Engineer: The target is bacterial glutamyl-tRNA amidotransferase.

Target sequence: MSIQEQLTAALKDAMKSGDTVRVSAIRMLRADIKNKEIEVKGPLKDADVIALIHKRIKKHKESIDQFEKANRQDLVEQEKKELAVLDPYLPKLLSGAELEKKLQAILDRVGATSAKEMGQVMKAIQTELSGQVDMKEVSQLVKNKLS

Starting minibinder: DIARRIYYINLIFNFADQFFLQLDRALVRYQVKRKKAKGKKGKKLKKIKKNFRKEVAEITDDYLEVIATILNMMLQ

A model of the two together, with the target as the first chain:
Amino acid sequence: MSIQEQLTAALKDAMKSGDTVRVSAIRMLRADIKNKEIEVKGPLKDADVIALIHKRIKKHKESIDQFEKANRQDLVEQEKKELAVLDPYLPKLLSGAELEKKLQAILDRVGATSAKEMGQVMKAIQTELSGQVDMKEVSQLVKNKLS
Amino acid sequence: DIARRIYYINLIFNFADQFFLQLDRALVRYQVKRKKAKGKKGKKLKKIKKNFRKEVAEITDDYLEVIATILNMMLQ
């Protein structure tokens, strides 16, 4: 089921149950999707929707900073709640043992044994695990493994 | 029945409260942006006002759609 189909179903449920925070968050994202579809003159893929979710989350974080500076903690809490509604629609990032296994498999396949191969390893990771990992976390883990 | 009608009436009030919350956020964002533009050229201030009016219009249109949807549910 596509992200847009998931959003449509979640919106209907939220309206029936009176989940005003969820309705607000989902309708904002759907407006972003509609505006993007007009701009590109066509339907969006899940990858496009994921990019819009990241952009919306950045806007929520900017609003949180603004409302904190304005001493509006009530609005900060609302922004945090809406931000949290969006997180489940992002792909789950690899972490822990699963991430370690995949990183080790790449290191073994590349034959990387030292920091000399760091660039080669990171390129392979970017190619194979793009969108599934936090590249800052991965960079540190690979650096540790190769040191 | 009466319990069902009360339920949907309460939804209408909850979404009205959410609408005013969204207007409040738009106003605070506008006030913050206006403060940062203090002493700037009128062209920048004009854009800040235009964006604020656009945001308020979008919030209003969205609210009307939500309320219309809830009313349809209640009347079904």

Analyst: All structures and outcomes here are computed, so every verdict on binding is a prediction from a modelled interface, not a measurement.

Engineer: What do Q18->M and M73->W do to the binder?

Analyst: The mutant scores above the start and becomes the working design. Q18 hydrogen-bonds to target T20; methionine gives that up but adds contact with target V23. M73 reaches only target K16, whereas tryptophan also covers K12 and M15. Broader nonpolar contact probably helps, though either swap could be responsible.

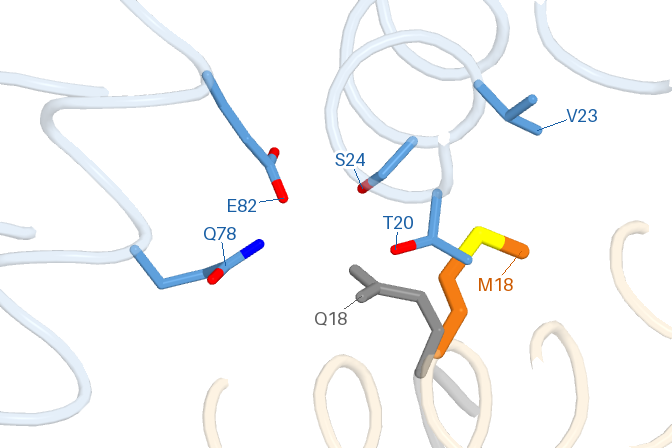
Q18->M near target T20, V23 and S24, with the old side chain gray, the new one orange and target residues blue. The close-ups each come from a single predicted structure, whose polar contacts are dashed; the text counts only contacts that most of the models share.

Engineer: How about L11->V, L21->F and V66->N?

Analyst: It scores about level, so the working design stays. F21 adds target L75 to leucine's contact with Q78, and N66 gains a hydrogen bond to target R27. Position 11 shifts from target K16 to G18, while binder M18 loses target V23 and S24. Gains and losses may cancel.

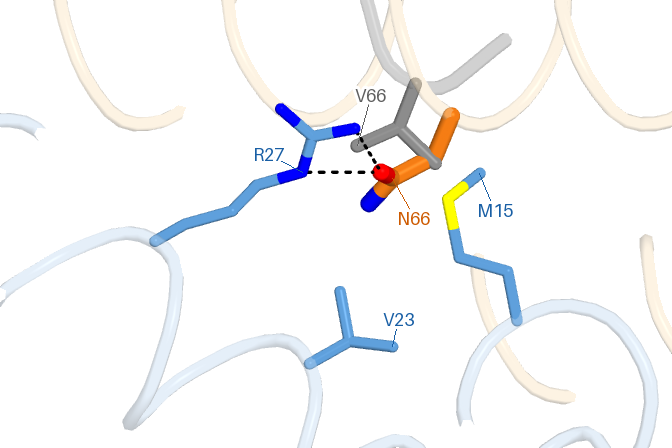
V66->N beside target M15, V23 and R27.

Engineer: And R25->I, R29->S and E65->R?

Analyst: The modelled interface deteriorates sharply, and the binder cannot be placed reliably. In the working design, R25 forms salt bridges with target E79 and E82, R29 with E79, and E65 with target R27. Removing all these charge pairs together is a plausible cause.

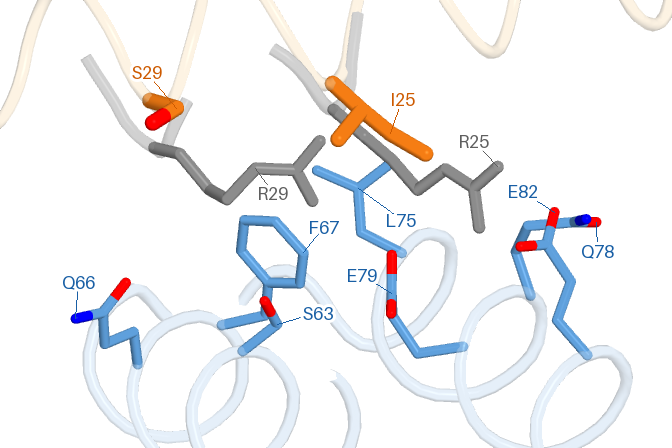
R25->I and R29->S near target F67, E79 and E82.

Engineer: What if R29->S comes with L21->I and Q22->K?

Analyst: The prediction is essentially unchanged, and nothing is kept. I21 still meets target Q78, but K22 loses glutamine's hydrogen bond to target S24. Serine gives up R29's bonds to target S63 and E79. That suggests R29 is dispensable while R25 remains.

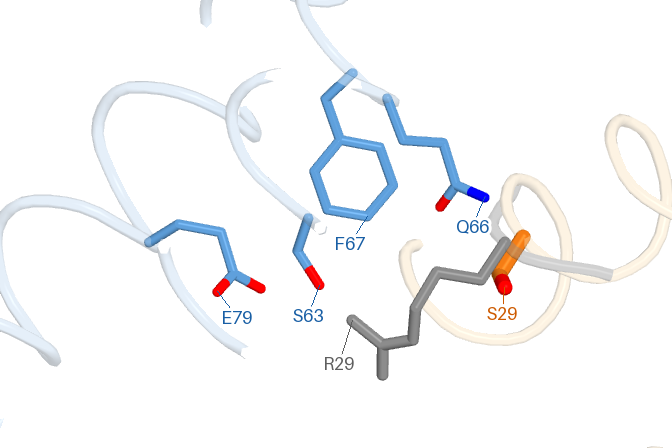
R29->S near target S63, Q66, F67 and E79.

Engineer: Where do Y7->V, K33->R and E65->K land?

Analyst: About even with the working design, which stands. Valine loses Y7's hydrogen bond to the backbone of target K16, and position 33 only grazes target Q66 either way. K65 trades the salt bridge with target R27 for an unfavorable neighbor, target K34. The contacts don't explain why this costs so little.

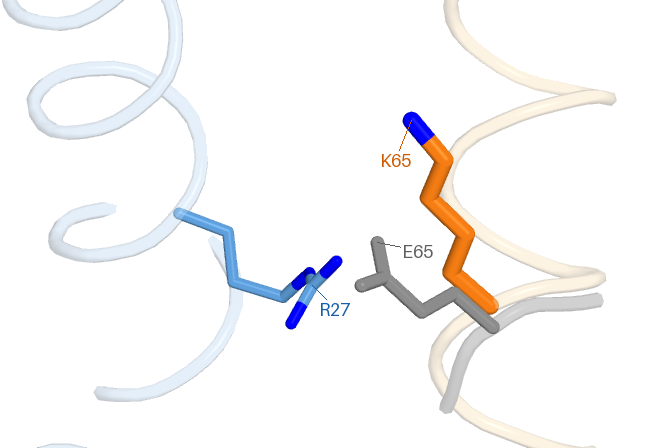
E65->K with target R27.

Engineer: Take D24->F, R25->S and V28->L.

Analyst: That mutant scores far below the working design, with no dependable binding geometry. It removes D24's salt bridge to target R72 and R25's to E79 and E82, and enlarges the residue resting on target F67 and L75. This patch seems to need its charged partners.

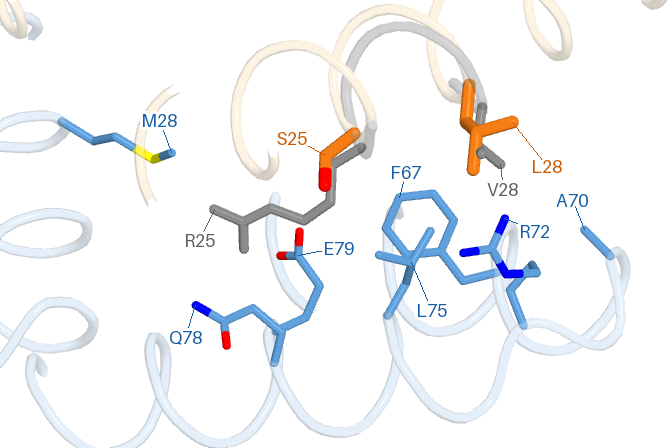
R25->S and V28->L near target F67, R72, L75 and E79.

Engineer: What comes of V28->W, K33->H and D62->W?

Analyst: They are expected to hurt badly. Valine sits against target F67 and L75; tryptophan leaves L75 for Q66 and A70, and binder R29 loses F67, perhaps through crowding. W62 forfeits aspartate's salt bridge to target R27 and makes little contact in return. H33 stays peripheral.

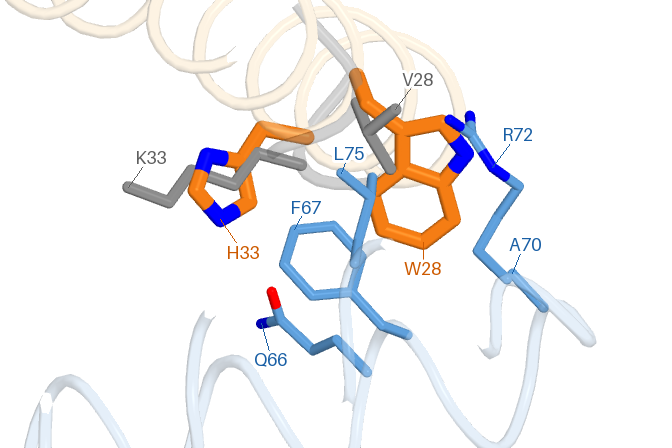
V28->W and K33->H near target Q66, F67, A70 and L75.

Engineer: Suppose we take M18->L, R25->N and V66->L.

Analyst: The modelled interface deteriorates. N25 still touches target F67 and hydrogen-bonds to E79, but arginine's salt bridges and contact with L75 are gone. Target V23 loses binder position 18 and gains L66. A short, neutral amide probably cannot replace arginine's reach and charge.

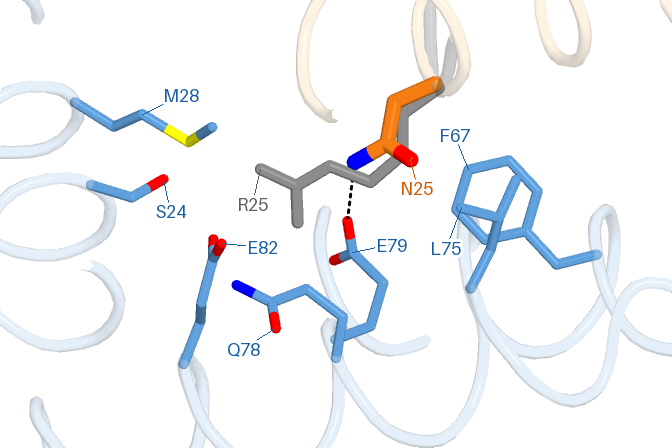
R25->N near target F67, L75, E79 and E82.

Engineer: And L11->D, D24->W and R25->Y?

Analyst: This scores far below the working design, and its placement is too uncertain to read new contacts. The swaps replace the leucine against target K16 and the partners of target R72, E79 and E82. Aromatic bulk apparently does not substitute for charge pairing here.

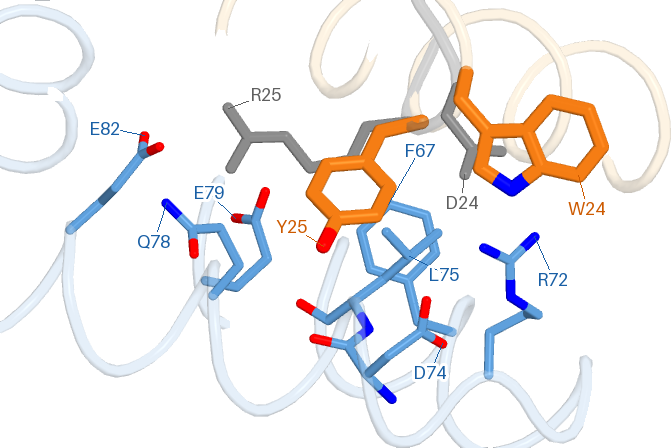
R25->Y and D24->W overlaid on the earlier design's pose, near target R72, E79 and E82.

Engineer: What about R25->Q, R29->A and V32->I?

Analyst: The combination is expected to hurt. Like asparagine, Q25 retains target F67 and hydrogen-bonds to E79 without forming salt bridges. A29 drops the bonds to target S63 and E79, while I32 moves closer to Q66. Since losing R29 was tolerated earlier, position 25 is the likelier cause.

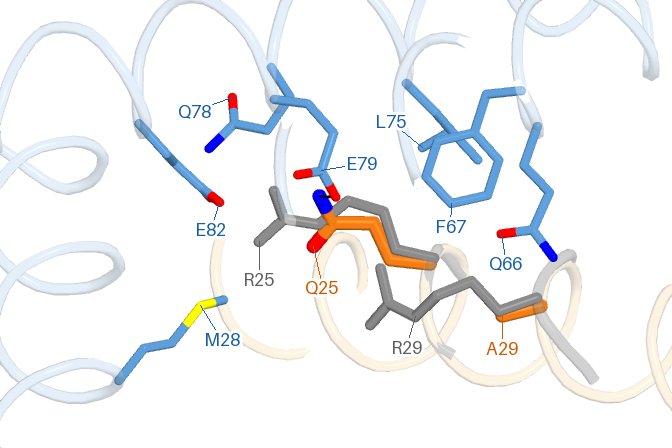
R25->Q and R29->A near target F67, E79 and E82.

Engineer: How do V28->T and W73->R fare?

Analyst: They score below the working design. Threonine preserves valine's contacts with target F67 and L75 and adds a hydrogen bond to R72. Arginine, however, abandons tryptophan's hold on target K12, M15 and K16. A positive charge probably suits that lysine-rich patch poorly.

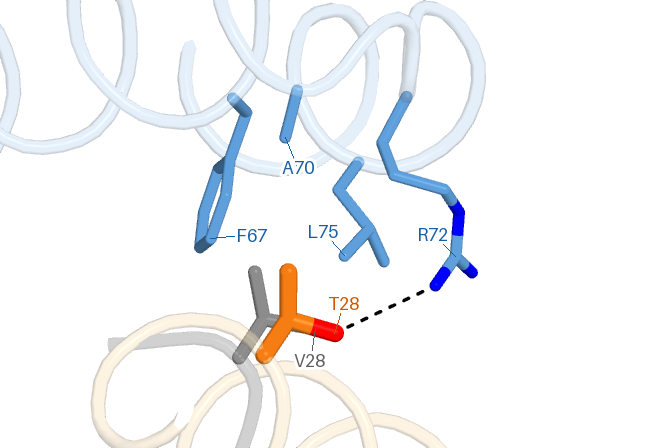
V28->T among target F67, A70, R72 and L75.

Engineer: Then Y7->Q, N14->Q and W73->L?

Analyst: Here the modelled interface deteriorates. L73 touches target K16 but misses K12 and M15. Q7 loses tyrosine's bond to the K16 backbone, and position 14 remains marginal. An earlier mutant tolerated losing Y7, which points toward the missing tryptophan.

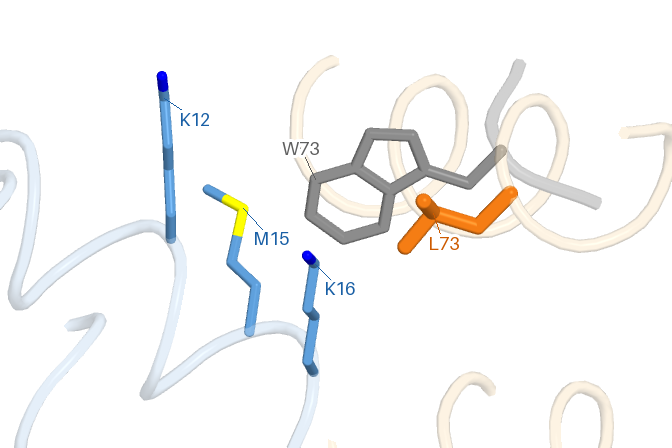
W73->L beside target K12, M15 and K16.

Engineer: What happens with F15->Y, D24->E and D62->E?

Analyst: The mutant scores below the working design. Y15 keeps phenylalanine's contacts and adds hydrogen bonds to the backbone of target A14 and M15. E24 still pairs with target R72 but leaves L75, and E62 loses the salt bridge to target R27. The longer acids may fit less well, outweighing any gain from those bonds.

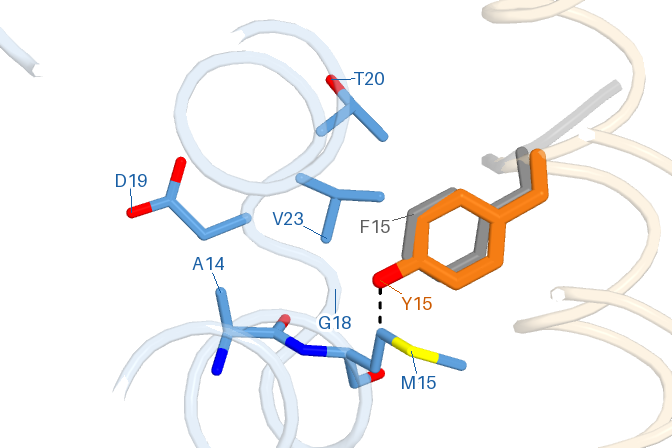
F15->Y near target A14, M15, G18, T20 and V23.

Engineer: And L21->F, V28->T and E58->Q?

Analyst: The modelled interface improves, making this the working design. F21 spans target L75 and Q78, where leucine meets only Q78. T28 again adds its hydrogen bond to target R72, and Q58 reaches target A31, where glutamate has no lasting contact. No swap is isolated, but the result supports blaming W73->R for the earlier drop alongside T28.

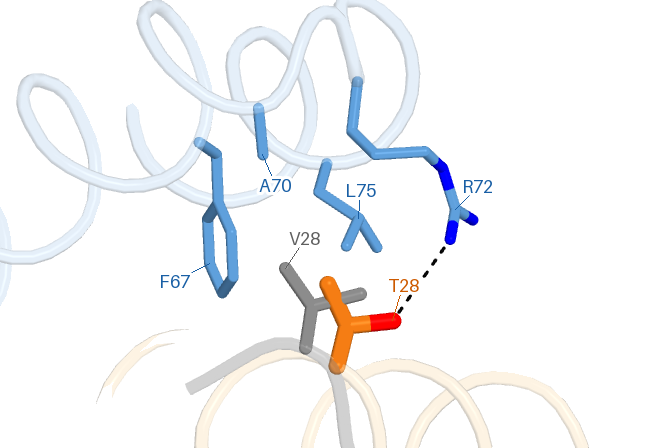
V28->T with target F67, A70, R72 and L75.

Engineer: From there, F21->W, D24->G and W73->F?

Analyst: These are expected to hurt a great deal. W21 adds target D74, but glycine removes the salt bridge to target R72, and binder T28 loses its bond to R72 too. Glycine may also loosen the helix. F73 keeps target K12 and K16 but loses M15.

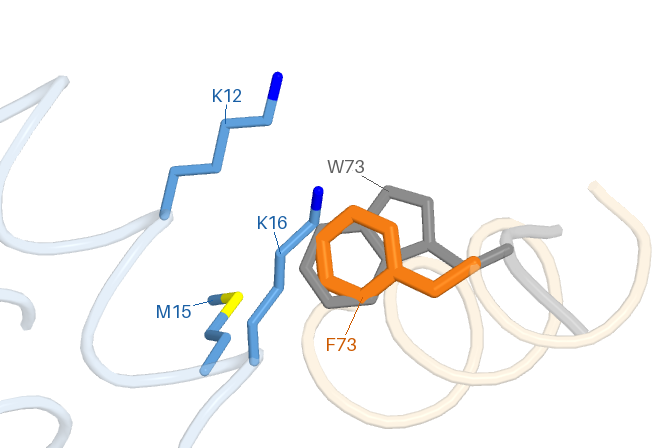
W73->F beside target K12, M15 and K16.

Engineer: How does L11->R with F15->L and R29->Y compare?

Analyst: It scores far below the working design. Binder F15 lies across target M15, G18, T20 and V23, whereas leucine only brushes V23. R11 extends beyond target K16 to S17 and G18, and Y29 keeps target F67 but loses the polar bonds. Vacating the phenylalanine's site is a likely cost.

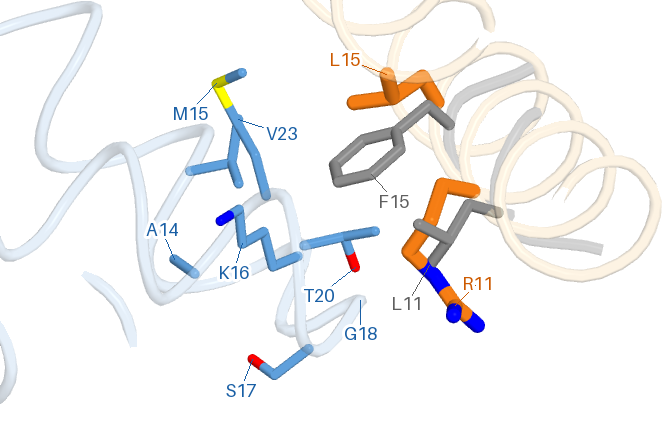
L11->R and F15->L near target M15, K16, G18, T20 and V23.

Engineer: What about N14->K, D61->E and V66->N?

Analyst: It scores above the working design and replaces it. N66 keeps valine's contacts with target M15 and R27 and adds a hydrogen bond to R27, although binder D62 loses its salt bridge there. K14 only skims the target, and position 61 stays clear. V66->N also appeared in a neutral mutant, so the contacts don't fully explain the gain.

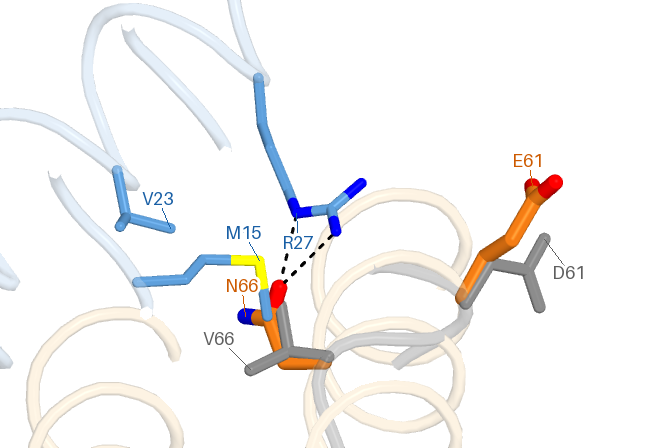
V66->N and D61->E with target M15, V23 and R27.

Engineer: And L11->Y, D24->S and D62->E?

Analyst: They are expected to hurt. Y11 keeps leucine's contact with target K16 and bonds to its backbone, but binder Y7 loses that same bond. E62 touches target R27 much as aspartate does. The binder's new serine cannot sustain the salt bridge to target R72, the most evident loss.

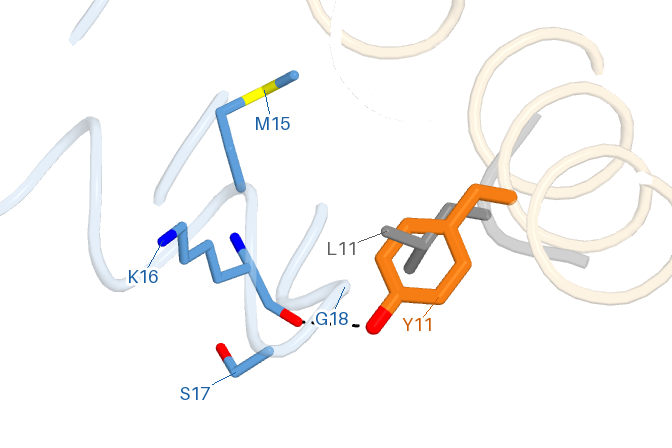
L11->Y near target M15, K16, S17 and G18.

Engineer: Which design comes out best overall?

Analyst: The one carrying N14->K, Q18->M, L21->F, V28->T, E58->Q, D61->E, V66->N and M73->W. It scores far above the start, with a confidently modelled interface.

Its sequence: DIARRIYYINLIFKFADMFFFQLDRALTRYQVKRKKAKGKKGKKLKKIKKNFRKEVAQITEDYLENIATILNWMLQ

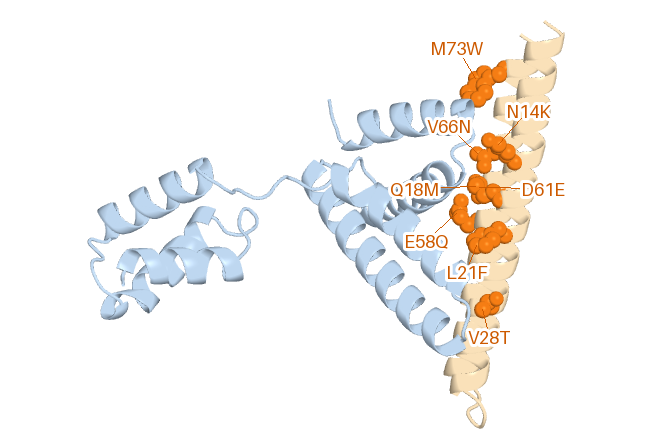
The final complex, with the target pale blue, the binder pale orange and side chains that differ from the start as orange spheres.

Engineer: So what does this target want from a binder?

Analyst: The predictions favor matched charges beside nonpolar contact. On the binder's first helix, R25 supplies a long positive side chain that crosses target F67 and L75 to reach E79 and E82, while D24 offers a short acid to target R72. F15 covers target M15, T20 and V23, and W73, on the second helix, lays a broad ring against target M15 and K16. Every mutant that replaces one of these scores lower, though always with other swaps present.

Around them, the predictions favor nonpolar M18 near target V23, aromatic F21 over target L75, a small residue such as T28 beside target F67, and polar or acidic partners for target R27, including D62 and N66. Binder Y7, Q22, R29 and E65 look more forgiving. Avoid removing the charges at binder positions 24 and 25, shrinking the rings at 15 and 73, or adding bulk at 28 and 62.